The binder covers a largely helical surface of a DUF982 domain-containing protein from Hyphomicrobiales, where tryptophan, valine, alanine and leucine side chains lie among charged ones. It is an antibody Fv, and each chain is numbered sequentially rather than by an antibody scheme. All structures and binding effects described here are computed, and none is measured.

Target sequence: MWFQPPVSVMTDKPGLSISISSVERAAEQLLTWQESGPKWRLAVAACLDALGGKGTPDQARAAFVDAAKECGMWLGG

Starting design: VH: QVQLVQSGAEVKKPGSSVKVSCKASGGSKGVSRISWVRQAPGQGLEYLGYILPNPDISRYNQKFKGRVTITADKSTSTAYMELSSLRSEDTAVYYCARGPFRYGSYDDFDYWGQGTMVTVSS VL: DVVMTQSPLSLPVTLGQPASISCRSSQSINEEYEFSYLYWFQQRPGQSPRRLIYKVSNRDSGVPDRFSGSGSGTDFTLKISRVEAEDVGVYYCMQSDLTTSTFGQGTKLEIK

A model of the two together, with the target as the first chain:
Amino acid sequence: MWFQPPVSVMTDKPGLSISISSVERAAEQLLTWQESGPKWRLAVAACLDALGGKGTPDQARAAFVDAAKECGMWLGG
Amino acid sequence: QVQLVQSGAEVKKPGSSVKVSCKASGGSKGVSRISWVRQAPGQGLEYLGYILPNPDISRYNQKFKGRVTITADKSTSTAYMELSSLRSEDTAVYYCARGPFRYGSYDDFDYWGQGTMVTVSS
Amino acid sequence: DVVMTQSPLSLPVTLGQPASISCRSSQSINEEYEFSYLYWFQQRPGQSPRRLIYKVSNRDSGVPDRFSGSGSGTDFTLKISRVEAEDVGVYYCMQSDLTTSTFGQGTKLEIK
Repeated sequence: MWFQPPVSVMTDKPGLSISISSVERAAEQLLTWQESGPKWRLAVAACLDALGGKGTPDQARAAFVDAAKECGMWLGG
Repeated sequence: QVQLVQSGAEVKKPGSSVKVSCKASGGSKGVSRISWVRQAPGQGLEYLGYILPNPDISRYNQKFKGRVTITADKSTSTAYMELSSLRSEDTAVYYCARGPFRYGSYDDFDYWGQGTMVTVSS
Repeated sequence: DVVMTQSPLSLPVTLGQPASISCRSSQSINEEYEFSYLYWFQQRPGQSPRRLIYKVSNRDSGVPDRFSGSGSGTDFTLKISRVEAEDVGVYYCMQSDLTTSTFGQGTKLEIK
């Protein structure tokens, strides 16, 4: 379940980033983050809803960007 | 070392509800999924759903939509499964099992509770 | 919705002989793009299920090397090279992904 443009986020390795372009990848990435907040929770829900046919990849992408910004992992997109 | 300890056996009448608890102790840091599975006498395993206690999100097998509710209390590290409108066909052993913080890791369904027998009879 | 189909459902085996259990999924199991994974469980009489194999072919700690898993796509196999008395029980395959998990019907392994 693809979305565009890709979202760039930091990894746990300094100086390394990854590009996320699918709902599945976004959900897996969210579940690796140990800190949580309201945007992170909404992003997990939005990704699961999209994968279950109750939401869109664009909704999941937007929520994922908000979560990445909330936890300081967002780099672009 | 992870341990999952479930509440004791229950006998229920048709039309009532049951709530089974699953207390987790030990384990890794981060968010751990708790899944629920049942097994009717002489039958196979049937998946009910899961909860991510953080961020407090539940998802259910659509077969049980509207009848199953899975919740958690993070302060006691306890997950709960409630099944409503009970029928005799719901007689089963109910298990909880751990899912990983990271999906697909080696700790997915690696620990199971001891099971809780729920008997539904008139 | 993924359907997991096991065969045989009943498997009588002579001690020391090999056993093979088949599991077929209604949809291809894609680890890389869908984070969908295949597992095998053993349930001894009167016990909770125990995980034997994760991600198709990886044995859990403490699982004897006579157990092996293989397969890809829609077809998966659990093999026991030499059946022992302690192997009596029911074996389940399971597919799990980000949204749900689905068990096969189970294969009852008996000695004789």

At the start, CDR-H2 lies along the target helix carrying Trp40, Val44, Leu48 and Asp49, while CDR-H3 meets target Leu31 and its neighbours. The VL loops cover target Glu24, Arg25, Glu28 and Leu51. Each candidate is made from and compared with the template, meaning the best design so far.

## VH R59K and VL E32D

VH Arg59 lies against target Leu48 and forms a salt bridge with Asp49, while VL Glu32 grazes target Arg25. Which way does binding move with R59K and E32D?

Downward: predicted binding deteriorates sharply, and the candidate has no reliable placement on the target. Both replacements keep their charge but shorten the side chain, so reach and geometry may matter, though neither can be blamed alone.

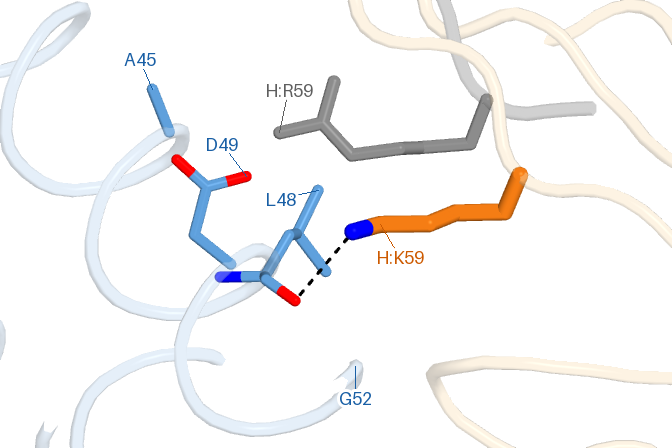
VH R59K near target Leu48 and Asp49, with the old side chain gray, the new one orange and target residues blue. Here and below, any dashes link polar atoms that lie close in one sampled model; the text follows the consensus of the predictions, so the two can differ.

## VL L98F

VL Leu98, in CDR-L3, rests against target Glu24 and Leu51. Is it true that L98F would outperform the template?

False: it is predicted to underperform badly. Its bound position is uncertain, but a rigid aromatic ring may be too bulky for a space that suits leucine.

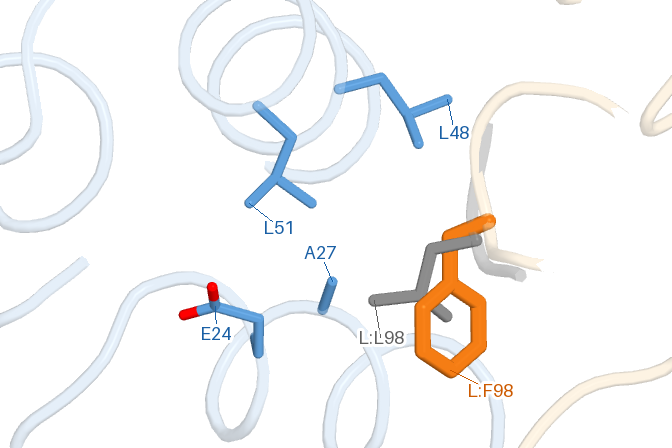
VL L98F laid onto the template's pose, beside target Glu24, Ala27, Leu48 and Leu51.

## VH D56Y and VL E32G

VH Asp56, in CDR-H2, brushes target Arg41, much as VL Glu32, in CDR-L1, brushes target Arg25. Does the candidate with D56Y and E32G bind more tightly?

No, far less tightly in the prediction, with no dependable bound structure. Each replacement removes an acid near a target arginine, so lost charge attraction is plausible, but their effects cannot be separated.

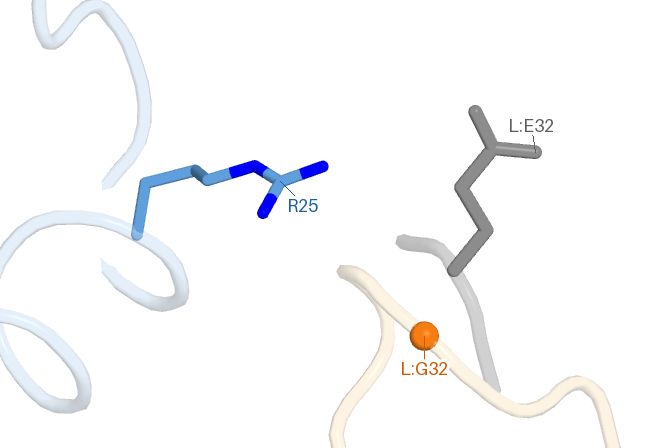
VL E32G laid onto the template's pose, beside target Arg25.

## VH N54S and R102M

VH Asn54, in CDR-H2, hydrogen-bonds to target Ser36 and leans on Trp40. VH Arg102, in CDR-H3, has no consistent partner on the target. In which direction do N54S and R102M shift affinity?

Downward: predicted affinity drops, and the new contacts are unclear. Serine may be too short to stand in for asparagine, although losing the arginine could also contribute.

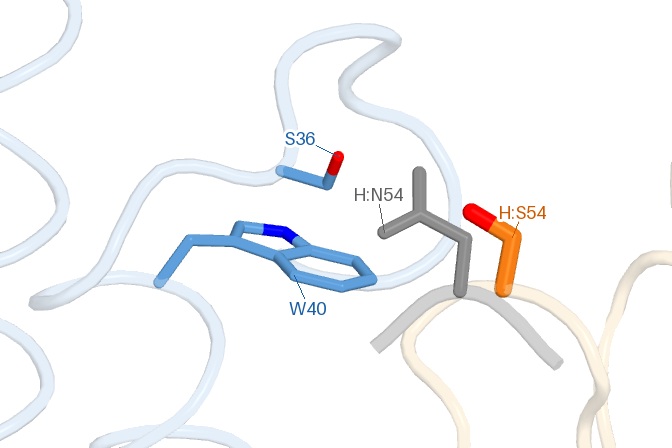
VH N54S beside target Ser36 and Trp40.

## VH R59I and R102Q

R59I puts a branched hydrocarbon where VH Arg59 meets target Leu48 and Asp49, and R102Q neutralizes the largely unengaged VH Arg102. How does binding change?

Computed binding deteriorates greatly, leaving no trustworthy pose. Isoleucine cannot form the salt bridge to target Asp49. Together with the lysine candidate, this suggests a preference for arginine at VH 59, though both candidates carry a second replacement.

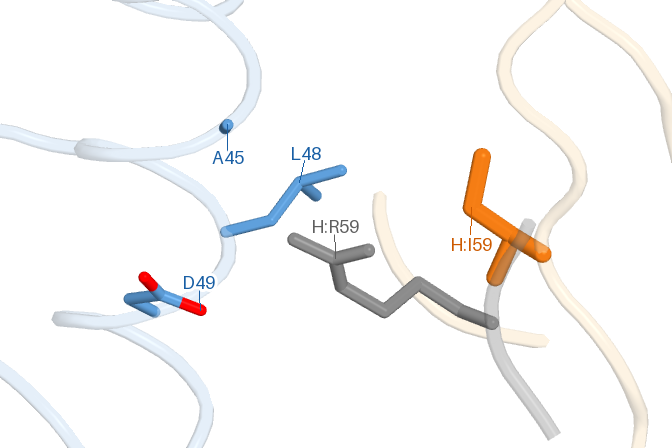
VH R59I beside target Ala45, Leu48 and Asp49.

## VH Y103R

VH Tyr103, in CDR-H3, makes no lasting contact with the target. Would Y103R outperform the template?

Yes, it is predicted to, and this candidate becomes the template. VH Arg103 reaches target Asp12 and forms a salt bridge, a likely source of the gain. Meanwhile, VH Asn54 loses its hydrogen bond to target Ser36, and VL Leu98 its contact with target Glu24.

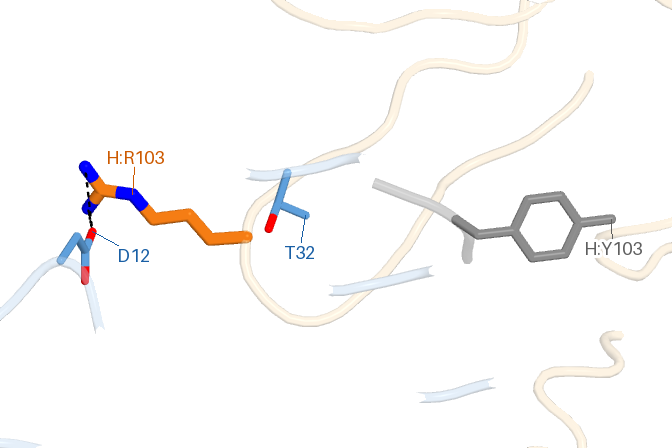
VH Y103R near target Asp12 and Thr32, with the old binder laid onto the new pose.

## VH S105N

VH Ser105, in CDR-H3, is linked to target Glu28 by a backbone hydrogen bond. Does S105N make binding tighter?

No, modelled binding is about as tight, so the template keeps serine. The asparagine only skims target Glu28, and VH Arg59 comes away from target Leu48. The contacts do not explain why these losses cost so little.

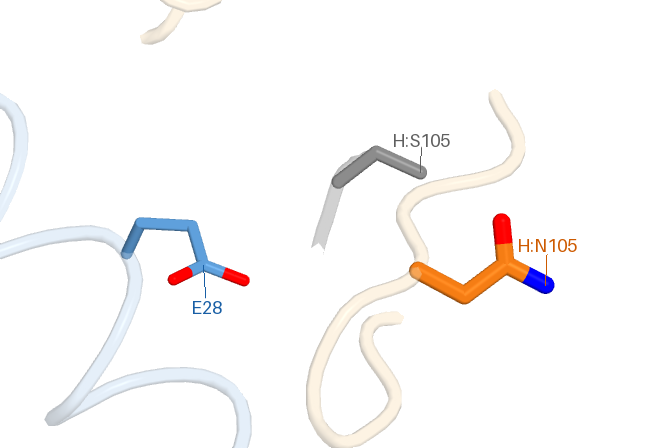
VH S105N beside target Glu28.

## VH P55Y and Y106K

VH Pro55, in CDR-H2, nestles against target Trp40, Arg41 and Val44, with a backbone hydrogen bond to Arg41. VH Tyr106, in CDR-H3, just reaches target Glu28. Where do P55Y and Y106K take affinity?

Steeply downward, by prediction, and no clear binding arrangement emerges. Tyrosine may crowd the helix that the compact proline lies against, while the lysine's share of the loss is unknown.

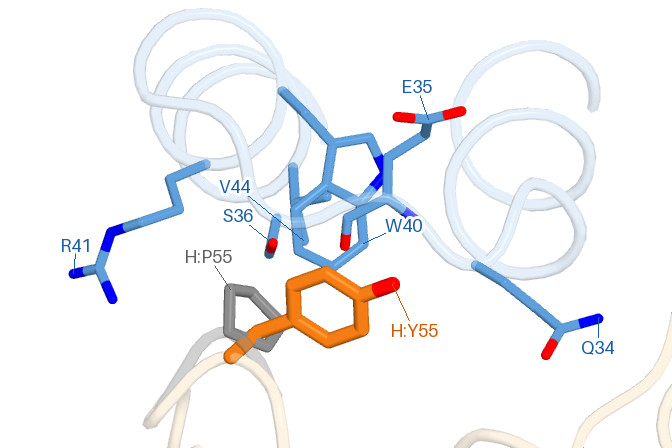
VH P55Y laid onto the template's pose, near target Trp40, Arg41 and Val44.

## VH R102H and VL Y33D

In this template, VH Arg102 lightly touches target Thr32, and VL Tyr33, in CDR-L1, sits against target Trp2. Which way does binding go with R102H and Y33D?

Downward: expected binding is much poorer, and the candidate cannot be placed with confidence. Trading an aromatic contact with tryptophan for a small acid could be costly, but the histidine may matter too.

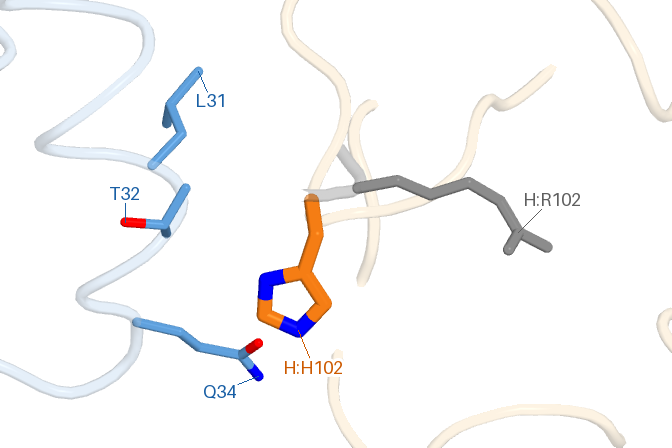
VH R102H near target Leu31, Thr32 and Gln34.

## VH P55K

P55K puts a long, positive side chain where VH Pro55 meets target Trp40, Arg41 and Val44. Is it true that this candidate would beat the template?

False: it is predicted to fall far short, with its contacts unresolved. Lysine is probably too long for this close approach, and its charge may sit poorly beside target Arg41.

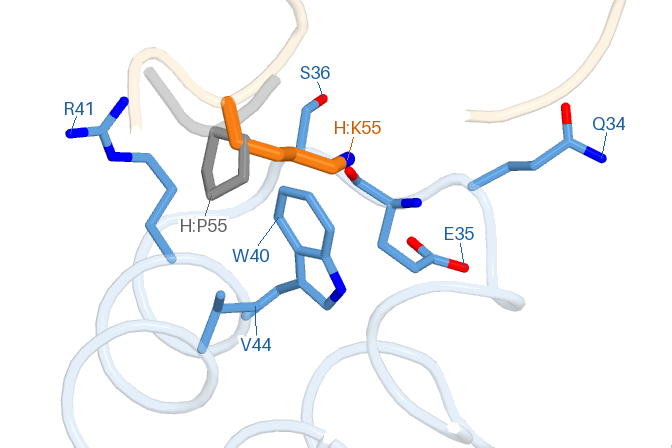
VH P55K laid onto the template's pose, near target Trp40, Arg41 and Val44.

## VH Y50T

VH Tyr50, in CDR-H2, has only a glancing contact with target Leu48. Does the Y50T candidate bind more tightly?

No, it is expected to bind far less tightly, and its pose is uncertain. So slight a contact does not explain the loss. The ring may support neighbouring binder loops in a way that the smaller threonine cannot.

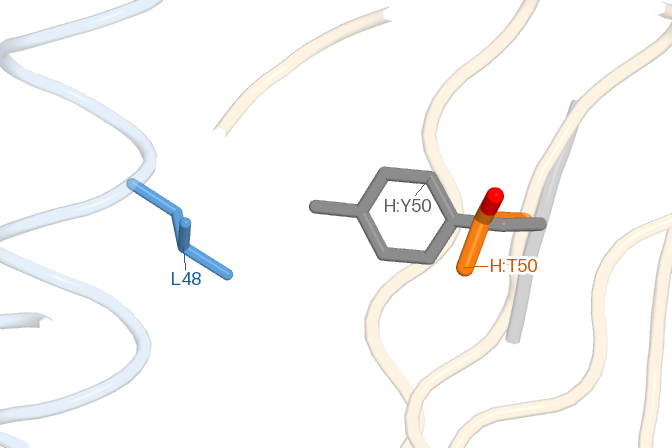
VH Y50T beside target Leu48.

## VH P55E

P55E places a negative charge where VH Pro55 contacts target Trp40, Arg41 and Val44. In which direction does affinity shift?

Downward: computed affinity drops a long way, and no convincing complex shows a pairing with target Arg41. Since both charges fare badly here, as does the candidate with tyrosine, size seems a likelier problem than the sign of the charge.

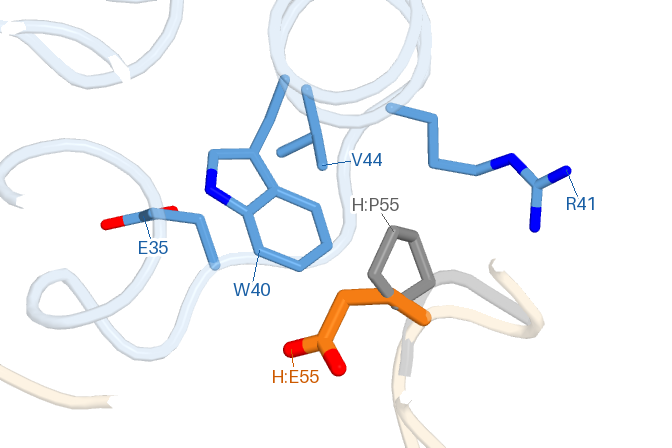
VH P55E laid onto the template's pose, near target Glu35, Trp40, Arg41 and Val44.

## VH D56M and VL T99V

VH Asp56 grazes target Arg41, and VL Thr99, in CDR-L3, rests on target Leu51. What happens to binding with D56M and T99V?

Predicted binding deteriorates severely, without a settled pose. Valine keeps threonine's size but lacks its hydroxyl, and methionine removes a charge. Both candidates lacking VH Asp56 do poorly, hinting that the acid matters, though neither isolates it.

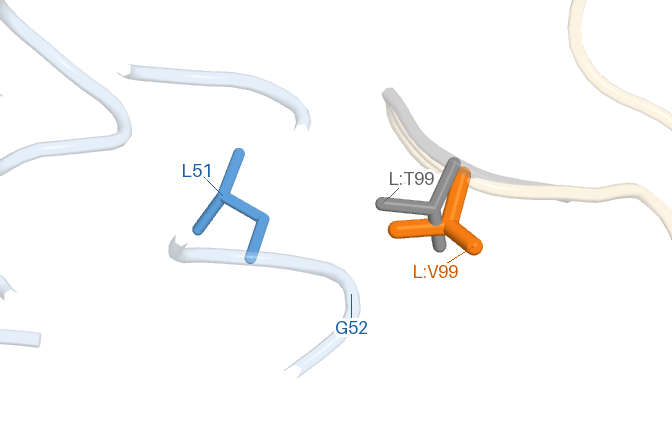
VL T99V laid onto the template's pose, beside target Leu51 and Gly52.

## VH G30A

VH Gly30, in CDR-H1, makes marginal contact with target Gln34. Would G30A outperform the template?

No, the two are predicted to roughly tie, and glycine stays. Alanine is just as marginal against target Gln34, suggesting that its methyl group finds little to grip. Elsewhere, VL Leu98 regains target Glu24 while VH Arg59 loses target Leu48.

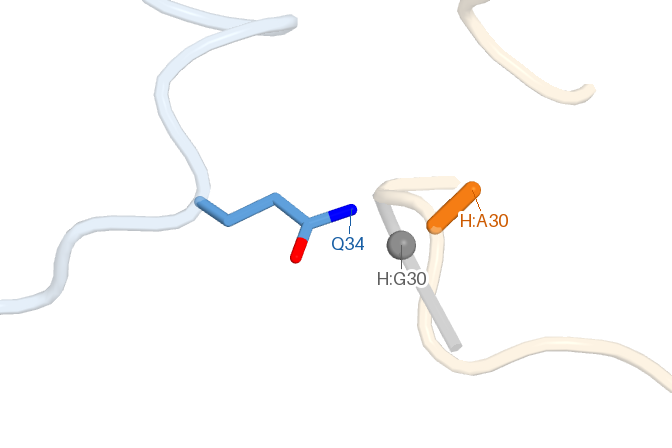
VH G30A beside target Gln34.

## VH P55A and I57V

VH Pro55 lies against target Trp40, Arg41 and Val44, and VH Ile57, in the same loop, against target Val44 and Ala45. Does the candidate with P55A and I57V bind more tightly?

Yes, far more tightly in the prediction, and it becomes the template. VH Ala55 keeps target Trp40 and Val44 but lets go of Arg41, while VH Val57 meets target Ala45 and Leu48. VH Arg59 adds a hydrogen bond to the backbone of target Ala45, VH Phe101 gains target Glu28, and VH Tyr106 gains target Leu31. VH Leu52 leaves target Leu31, and VH Arg103 loses its salt bridge to target Asp12.

Smaller nonpolar side chains may let the loop settle better against the helix, with adjustments spreading to CDR-H3. The credit belongs to the pair, since neither replacement is tested alone.

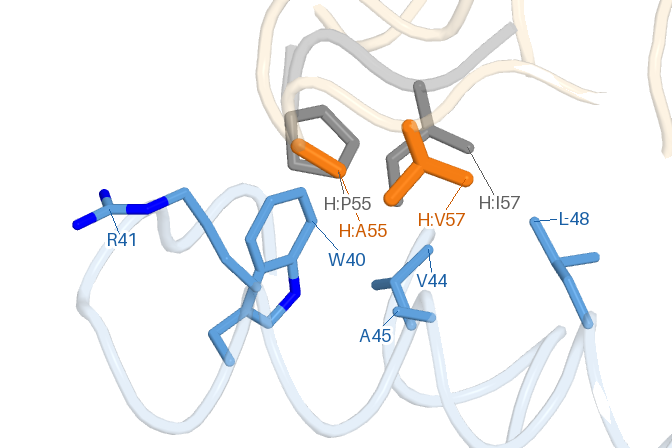
VH P55A and I57V beside target Trp40, Arg41, Val44, Ala45 and Leu48.

## VH F109M

VH Phe109, in CDR-H3, has no persistent contact with the target. Which way does F109M shift affinity?

Downward: predicted affinity drops, so phenylalanine stays. Methionine does not engage the target either, but VH Tyr106 loses its contact with target Leu31. The phenylalanine ring may help hold the loop in shape.

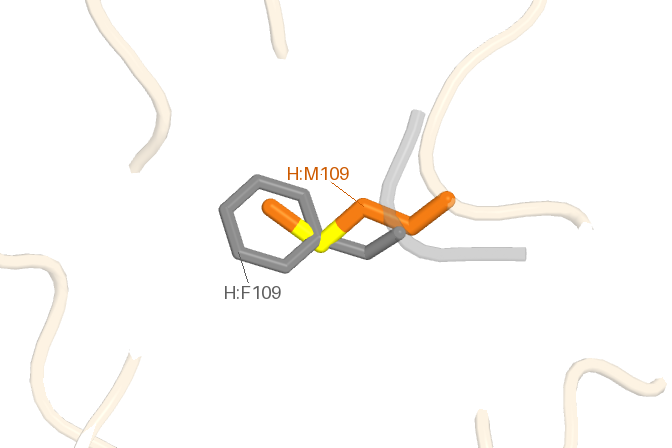
VH F109M, with no target residue close enough to be drawn.

## What does this target want from a binder?

The best design carries VH P55A, I57V and Y103R. It is predicted to bind far better than the start, with moderate confidence in the modelled interface.

Final design: VH: QVQLVQSGAEVKKPGSSVKVSCKASGGSKGVSRISWVRQAPGQGLEYLGYILPNADVSRYNQKFKGRVTITADKSTSTAYMELSSLRSEDTAVYYCARGPFRRGSYDDFDYWGQGTMVTVSS VL: DVVMTQSPLSLPVTLGQPASISCRSSQSINEEYEFSYLYWFQQRPGQSPRRLIYKVSNRDSGVPDRFSGSGSGTDFTLKISRVEAEDVGVYYCMQSDLTTSTFGQGTKLEIK

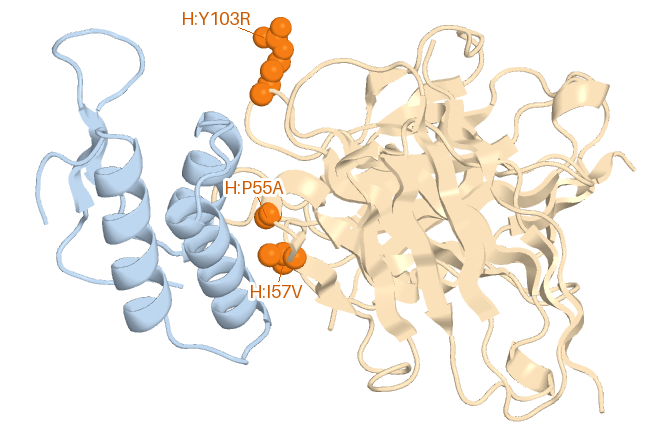
The whole final complex, with the target pale blue, the binder pale orange and the side chains that differ from the start as orange spheres.

The predictions favor compact nonpolar side chains along the target helix from Trp40 to Leu48, with alanine at VH 55 and valine at VH 57 the best pairing tried. VH Val31 and Asn54 also cover target Trp40. At VH 59 they favor arginine, which combines contact with target Leu48, a hydrogen bond to the Ala45 backbone and a salt bridge to Asp49.

Aromatic rings serve the target stretch from Glu24 to Leu31, through VH Phe101, VH Tyr106 and VL Phe35. VL Leu98 and Thr99 cover target Leu51, and VL Glu32 has a backbone hydrogen bond with target Arg25. Arginine at VH 103 is favored when introduced, although its salt bridge is absent from the final model.

The predictions argue against long or charged side chains at VH 55, phenylalanine at VL 98, and giving up the rings of VH Tyr50 and Phe109, which seem to matter despite little or no target contact. More tentatively, since the evidence comes from paired replacements, they favor keeping VH Asp56, VL Glu32 and VL Tyr33.